# Designing an antibody Fv against RlpA

The target is the bacterial endolytic peptidoglycan transglycosylase RlpA.

Target sequence: MKNLLITLVTMTATMTTAVSAHANIASWYGGKFHGKRTASGEIFNQHGLTVASNTHKLGSKLKVTNRANGKSVIVRVTDRGGFAKYGRTLDLSKGAFQKIASLGTGAIKVDIEKLH

Starting Fv, numbered sequentially along each chain: VH: QVQLVQSGAEVKKPGSSVKVSCKASGGPISKLVISWVRQAPGQGLEWMGWIFALAERTNYAQKFQGRVIITADESSNTAYMELNSLKSEDTAVYYCAKDNRDFDSGSLSDETGPFDIWGQGTMVTVSS VL: DIVLTQTPLSLPVSLGDQASISCRSSQSLVDSNGNIYLHWYLQKPGQSPKLLIYKASNRFSGVPDRFSGSGSGTDFTLKISRVEAEDLGVYFCSQDLSDSSITFGAGTKLELK

Modelled complex:
Amino acid sequence: MKNLLITLVTMTATMTTAVSAHANIASWYGGKFHGKRTASGEIFNQHGLTVASNTHKLGSKLKVTNRANGKSVIVRVTDRGGFAKYGRTLDLSKGAFQKIASLGTGAIKVDIEKLH
Amino acid sequence: QVQLVQSGAEVKKPGSSVKVSCKASGGPISKLVISWVRQAPGQGLEWMGWIFALAERTNYAQKFQGRVIITADESSNTAYMELNSLKSEDTAVYYCAKDNRDFDSGSLSDETGPFDIWGQGTMVTVSS
Amino acid sequence: DIVLTQTPLSLPVSLGDQASISCRSSQSLVDSNGNIYLHWYLQKPGQSPKLLIYKASNRFSGVPDRFSGSGSGTDFTLKISRVEAEDLGVYFCSQDLSDSSITFGAGTKLELK
């Protein structure tokens, strides 16, 4: 995409890297957010299989795969948050993150597949 | 605890380049957001850019765009800042610093953001 | 870029005095979620800056409770209830509302009369 698109758009060439060139980064949230109302109106359960996203539609389901170990979890988008700074893409519930990584890892590269 | 240790002082001629290193200990540098901040003698602080190697992202202050290159080497756990086309006004102490990150509160928002750990600084003198 | 204006630039004190330093931003430092992106640092002579207060009012680990921060929007204040000799140095406010433009105030030098 990058090299081909740059060739096709001879006048703006450098553009540069589009935001889609960056890795998807997932972190996790829990603790003091447990029991609080999410953007969907649902009460957050840190042990559930849910995710905060600023780009995916509330109610949609995502298959999130940890690139390092190949483990996956299916999560429902229930929340939003101010985590886009520094390139974070998703903020998984504590329970969802634990399915695919140790909590102490903190942040991981992931592949995201939108499910129907 | 994360610690950041920088390379030693450098004396450079105008038109040359400098590459300052910042070695992290206490955790993998790829999971840190490392910023570079400089301070000319007797002056305030000026942010130059950051790198987040895990996300494969960098960002540069507009003033330095085109002259600064920030990189990280995960195998040596070291970040680098290279400043090209040096001028006498680039004489400064150069600091690396890491973002303070709070998983529980920061995970829904970027409630961190300040620089909680700083390197000791590297004096770069540009003189003809 | 967001401009931070500190006043005063120099603040002479006697030990034991209360000190107050102002930081005014050219635009609001509060995001749509209510997070505040204003922080305070102290730089002692010959040292790197050290974090004192983050998100306007939260003391960083190890910072004495005589330091307090307040404010929201565009107007922020750092107070020291009883100045000690170890508090002398230059105080900077800083903002990181976005990750593409991080700026600092010019500094306030806290010094003995």

Every structure and every effect on binding described here is computed, not measured.

## The CDR-H3 loop

What does D to S at VH position 104 do?

Result: The edit is expected to help, and this mutant becomes the working design. VH D104 only grazes target W28, whereas the serine rests against target G104, and VH G106 gains a backbone hydrogen bond with target G30. A smaller, neutral residue may let the loop settle closer.

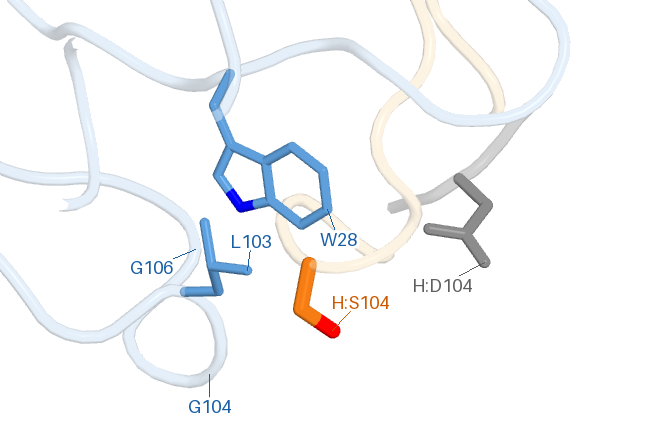
D to S at VH position 104 near target W28 and G104, with the old binder overlaid on the new pose (old side chain gray, new orange, target blue). In every panel, a dashed line is a polar contact in that particular model; only those that persist from model to model count as bonds in the text.

How does S to H at VH position 109 fare?

Result: It is expected to enhance affinity greatly and is kept. The serine touches target G82 and bonds to R88 through its backbone. The histidine lies against target Y29, F33, G81 and F83, and hydrogen-bonds to D79, D91 and the R80 backbone, while its own backbone pairs with G82 and F83. A ring with polar nitrogens seems to suit this aromatic and acidic pocket.

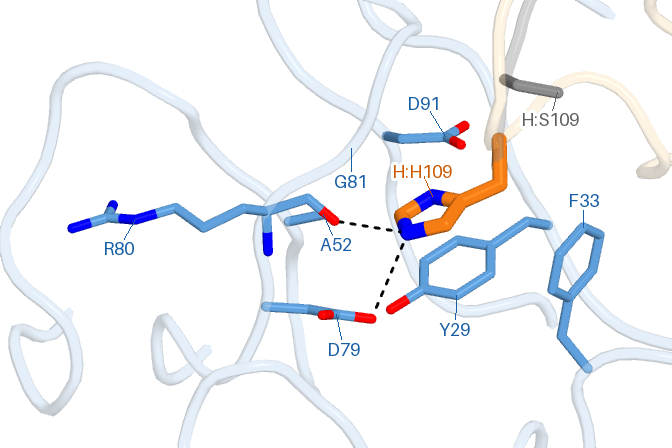
S to H at VH position 109, with target Y29, F33, D79 and D91.

## CDR-H2 and the other loops

What follows from R to K at VH position 57, H to S at VH position 109 and Y to N at VL position 37?

Result: This mutant scores far below the working design. The histidine's network disappears, and VH K57 loses target H22 and only brushes G87. VL N37 hydrogen-bonds to target K85, where the tyrosine packed. Given the previous mutant, losing the histidine probably matters, though the three effects are not separated.

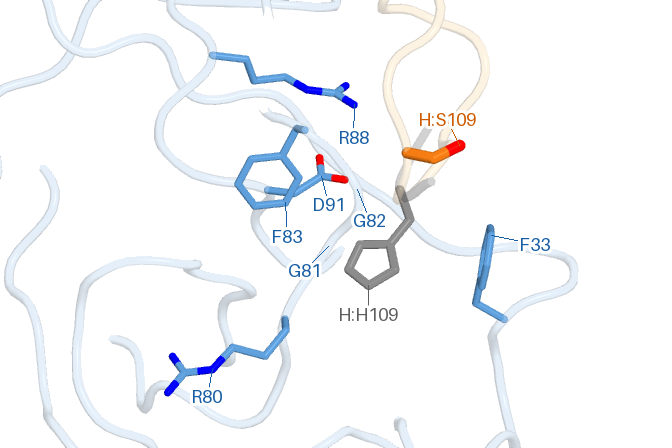
H to S at VH position 109, with target F33, G82, R88 and D91.

What about L to F at VH position 54?

Result: The calculation disfavors it, so leucine stays. The phenylalanine keeps target I25 and A107, reaches I108 and K109, and bonds to K109 through its backbone. However, VH F52 shifts from target I25 and G87 to Y86, and VH A55 loses its backbone bond with target A23. These disturbances may outweigh the added contacts.

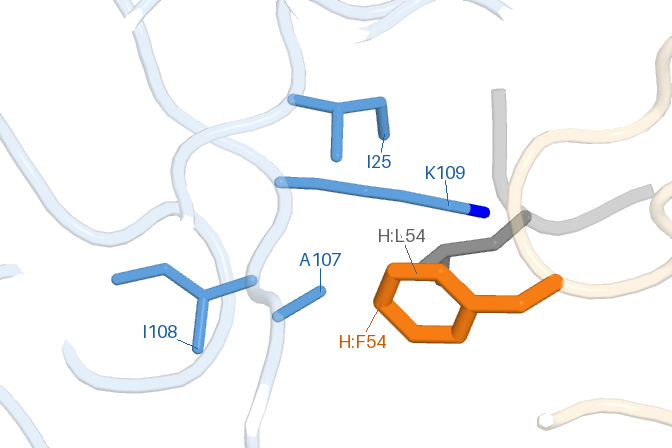
L to F at VH position 54, with target I25, A107, I108 and K109.

How does VH respond to R to V at position 57, R to N at position 101 and G to K at position 106?

Result: The combination is expected to hurt badly and is dropped. VH V57 keeps target H22 but loses G87, and VH K106 lacks the glycine's backbone bond with target G30. VH N101 removes a positive charge beside target R88, but any benefit is hidden within the group.

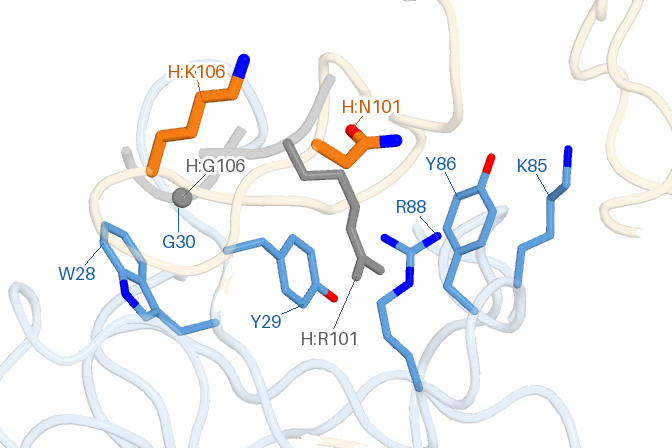
G to K at VH position 106 and R to N at VH position 101, with target W28, G30 and R88.

What if VH takes L to D at position 54, R to S at position 57 and F to T at position 103?

Result: The mutant is strongly disfavored by the calculation and set aside. It cannot be placed reliably, so its contacts are unknown. In the working design, VH L54 covers target I25 and A107, VH R57 meets target H22 and G87, and VH F103 lies against target S27, R88, G106 and A107. Smaller polar residues plausibly give up too much of this packing.

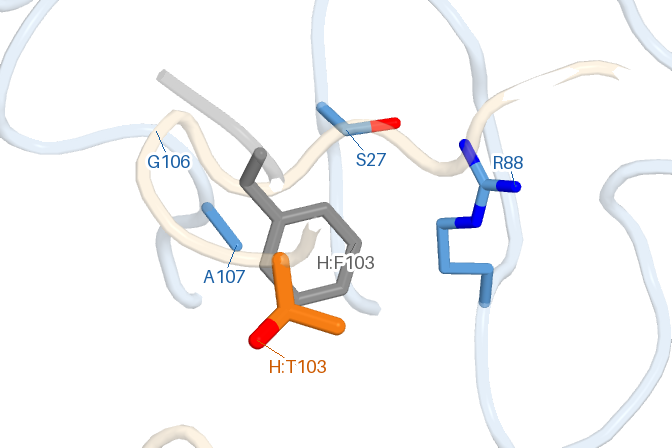
F to T at VH position 103, overlaid on the earlier design's pose, with target S27, R88, G106 and A107.

What is the effect of F to L at VH position 52?

Result: It is expected to reduce affinity sharply and is not kept. The phenylalanine sits against target I25 and G87, while leucine merely skims Y86. VL D96 also loses its packing against target Y86. In this setting, leucine may be too small to replace the ring.

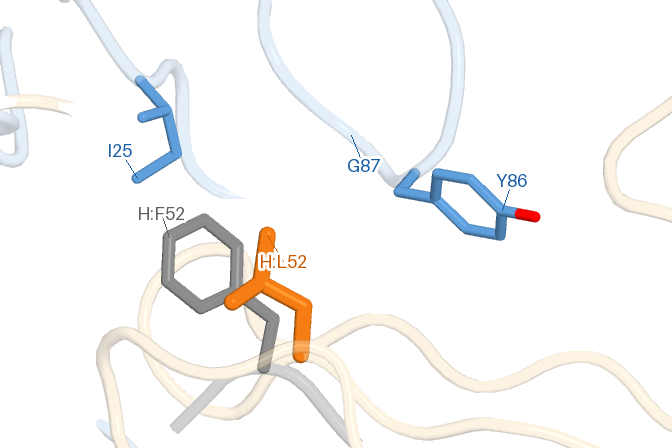
F to L at VH position 52, with target I25, Y86 and G87.

How does P to W at VH position 114 compare?

Result: It scores far below the working design, so proline remains. Neither residue holds a stable contact with the target, so direct contacts do not explain this. Proline may support the loop's shape, since the mutant loses contacts elsewhere, including that of VH F103 with target G106.

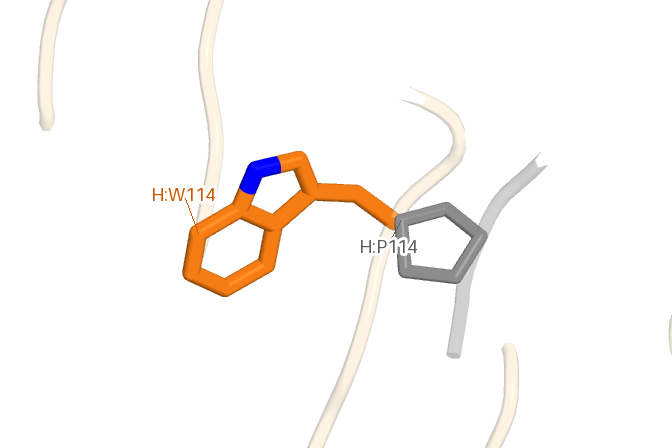
P to W at VH position 114, with no target residue near enough to draw.

What happens when VH combines F to L at position 52, L to F at position 54 and R to D at position 101?

Result: The calculation favors this mutant, and all three edits enter the working design. VH D101 forms a salt bridge with target R88, replacing a close pair of positive charges. VH F54 again extends to target I108 and K109, VH L52 grazes target Y86, and VH K31 gains a bond to the target A107 backbone. The first two edits are each disfavored alone, so the charge reversal may compensate, or the edits may cooperate. No mutant isolates the aspartate.

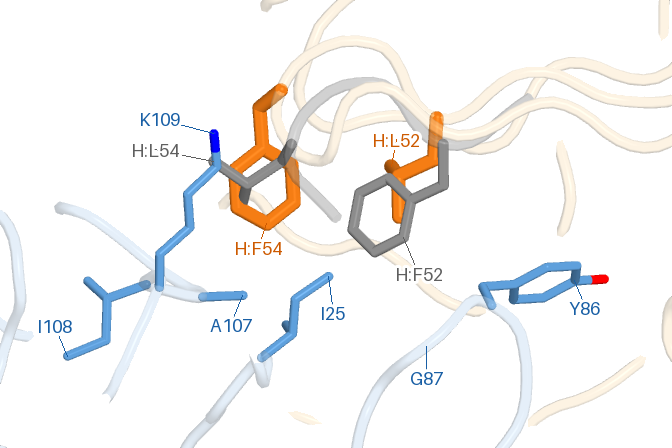
L to F at VH position 54 and F to L at VH position 52, with target I25, Y86, I108 and K109.

## The polar side chains of the interface

What does D to R at VH position 102 do?

Result: It is expected to hurt greatly and is discarded. Either residue makes only glancing contact with target R88, but VH H109 loses its backbone bond with target F83, and VL N33 comes away from target R80. A positive charge near target R88 may unsettle the loop.

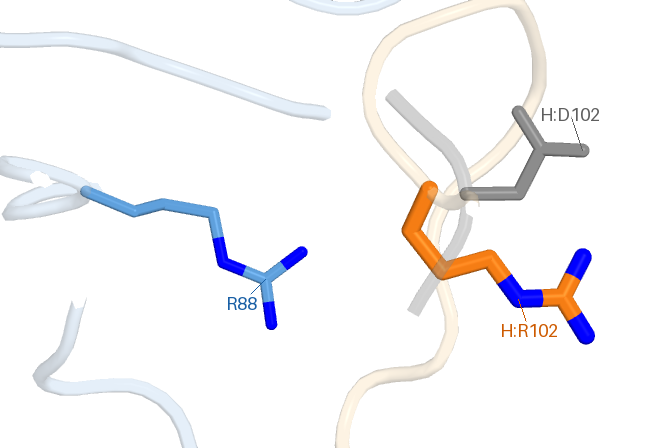
D to R at VH position 102, with target R88.

How does R to N at VH position 57 fare?

Result: It scores below the working design, and arginine stays. The asparagine keeps target H22 and bonds to the Y86 backbone, but gives up G87 and the bond to the A23 backbone. Arginine's longer reach probably fits better here.

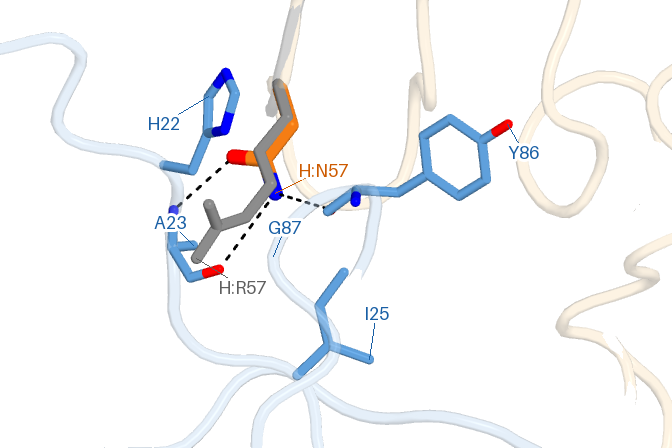
R to N at VH position 57, with target H22, A23, Y86 and G87 and the old binder overlaid on the new pose.

What comes of D to W at VL position 99?

Result: The edit is expected to reduce affinity and is left out. Both residues lie against target K85 and Y86, but only aspartate hydrogen-bonds to the Y86 backbone. VL D96 also loses its backbone bond to target K85. Extra bulk apparently cannot replace these bonds, even with a new salt bridge from VH D99 to target K85.

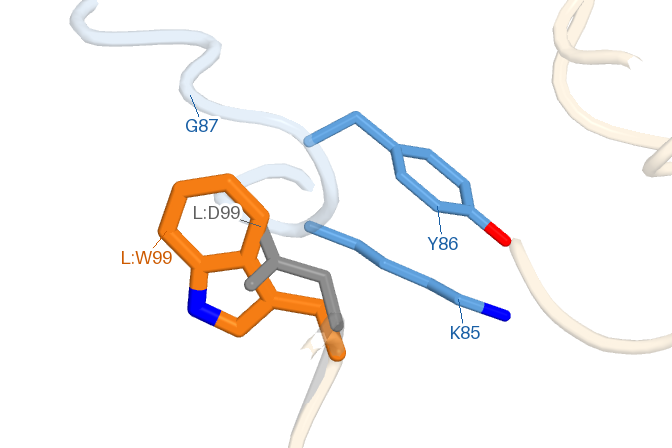
D to W at VL position 99, with target K85, Y86 and G87.

And H to D at VH position 109?

Result: It is disfavored by the calculation, so histidine is retained. The aspartate leaves the pocket for a salt bridge with target K32, which VH E111 loses. Like serine, it has no ring to offer target Y29, F33 and F83, and target D79 and D91 probably repel it.

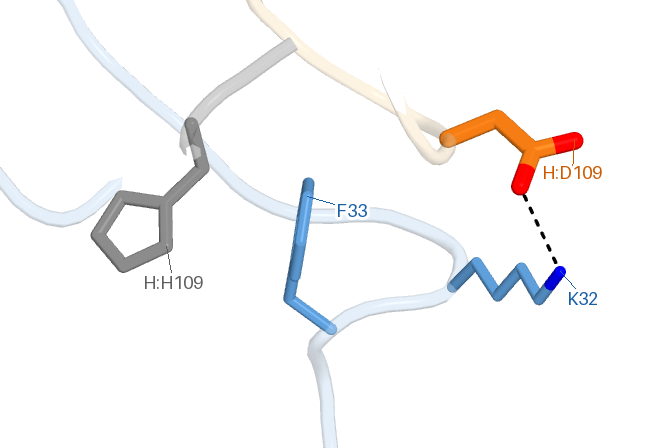
H to D at VH position 109, with target K32 and F33 and the old binder overlaid on the new pose.

What if VH carries A to E at position 55, R to T at position 57 and D to F at position 101?

Result: The mutant scores far below the working design and is dropped. Its placement is too uncertain to show contacts. The edits replace residues that meet target I25 (VH A55), H22, A23 and G87 (VH R57), and R88 (VH D101), and no single one can be blamed.

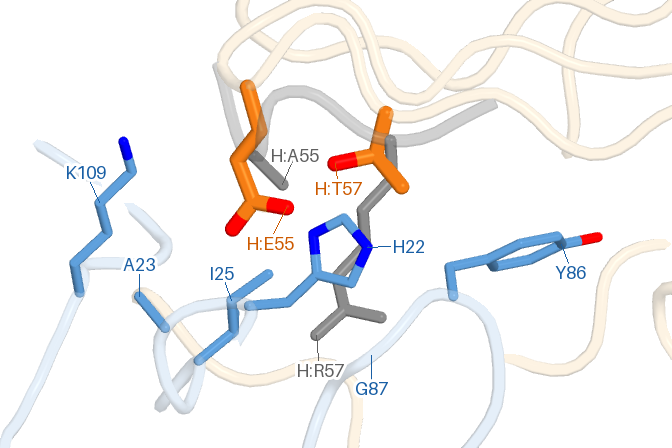
A to E at VH position 55 and R to T at VH position 57, overlaid on the earlier design's pose, with target H22, A23, I25 and G87.

## The whole interface

The best design carries VH L52, F54, D101, S104 and H109 with VL unchanged, and is expected to enhance affinity greatly over the start.

Final sequence: VH: QVQLVQSGAEVKKPGSSVKVSCKASGGPISKLVISWVRQAPGQGLEWMGWILAFAERTNYAQKFQGRVIITADESSNTAYMELNSLKSEDTAVYYCAKDNDDFSSGSLHDETGPFDIWGQGTMVTVSS VL: DIVLTQTPLSLPVSLGDQASISCRSSQSLVDSNGNIYLHWYLQKPGQSPKLLIYKASNRFSGVPDRFSGSGSGTDFTLKISRVEAEDLGVYFCSQDLSDSSITFGAGTKLELK

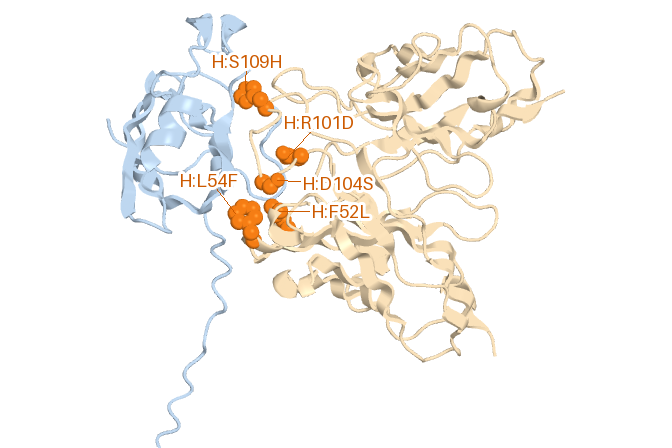
The final complex, with the target pale blue, the binder pale orange and side chains that differ from the start as orange spheres.

The predictions most clearly favor histidine at VH 109, where it meets both the aromatic residues and the acids of the target's pocket. They also prefer a small, neutral serine to aspartate at VH 104. The favored design sets acids against the target's basic residues: VH D101 against R88, VH E56 against K109, VH E111 against K32 and VL D96 against K85. Hydrophobic VH F54 and F103 cover target I25 and A107, while VH V33 and W50 rest against target Y86.

The predictions also favor keeping the long arginine at VH 57, the hydrogen-bonding aspartate at VL 99 and proline at VH 114. They argue against placing positive charge near target R88 and against removing the ring at VH 109. VH L52 and F54 are favored only as a set with D101, so neither should be adopted alone.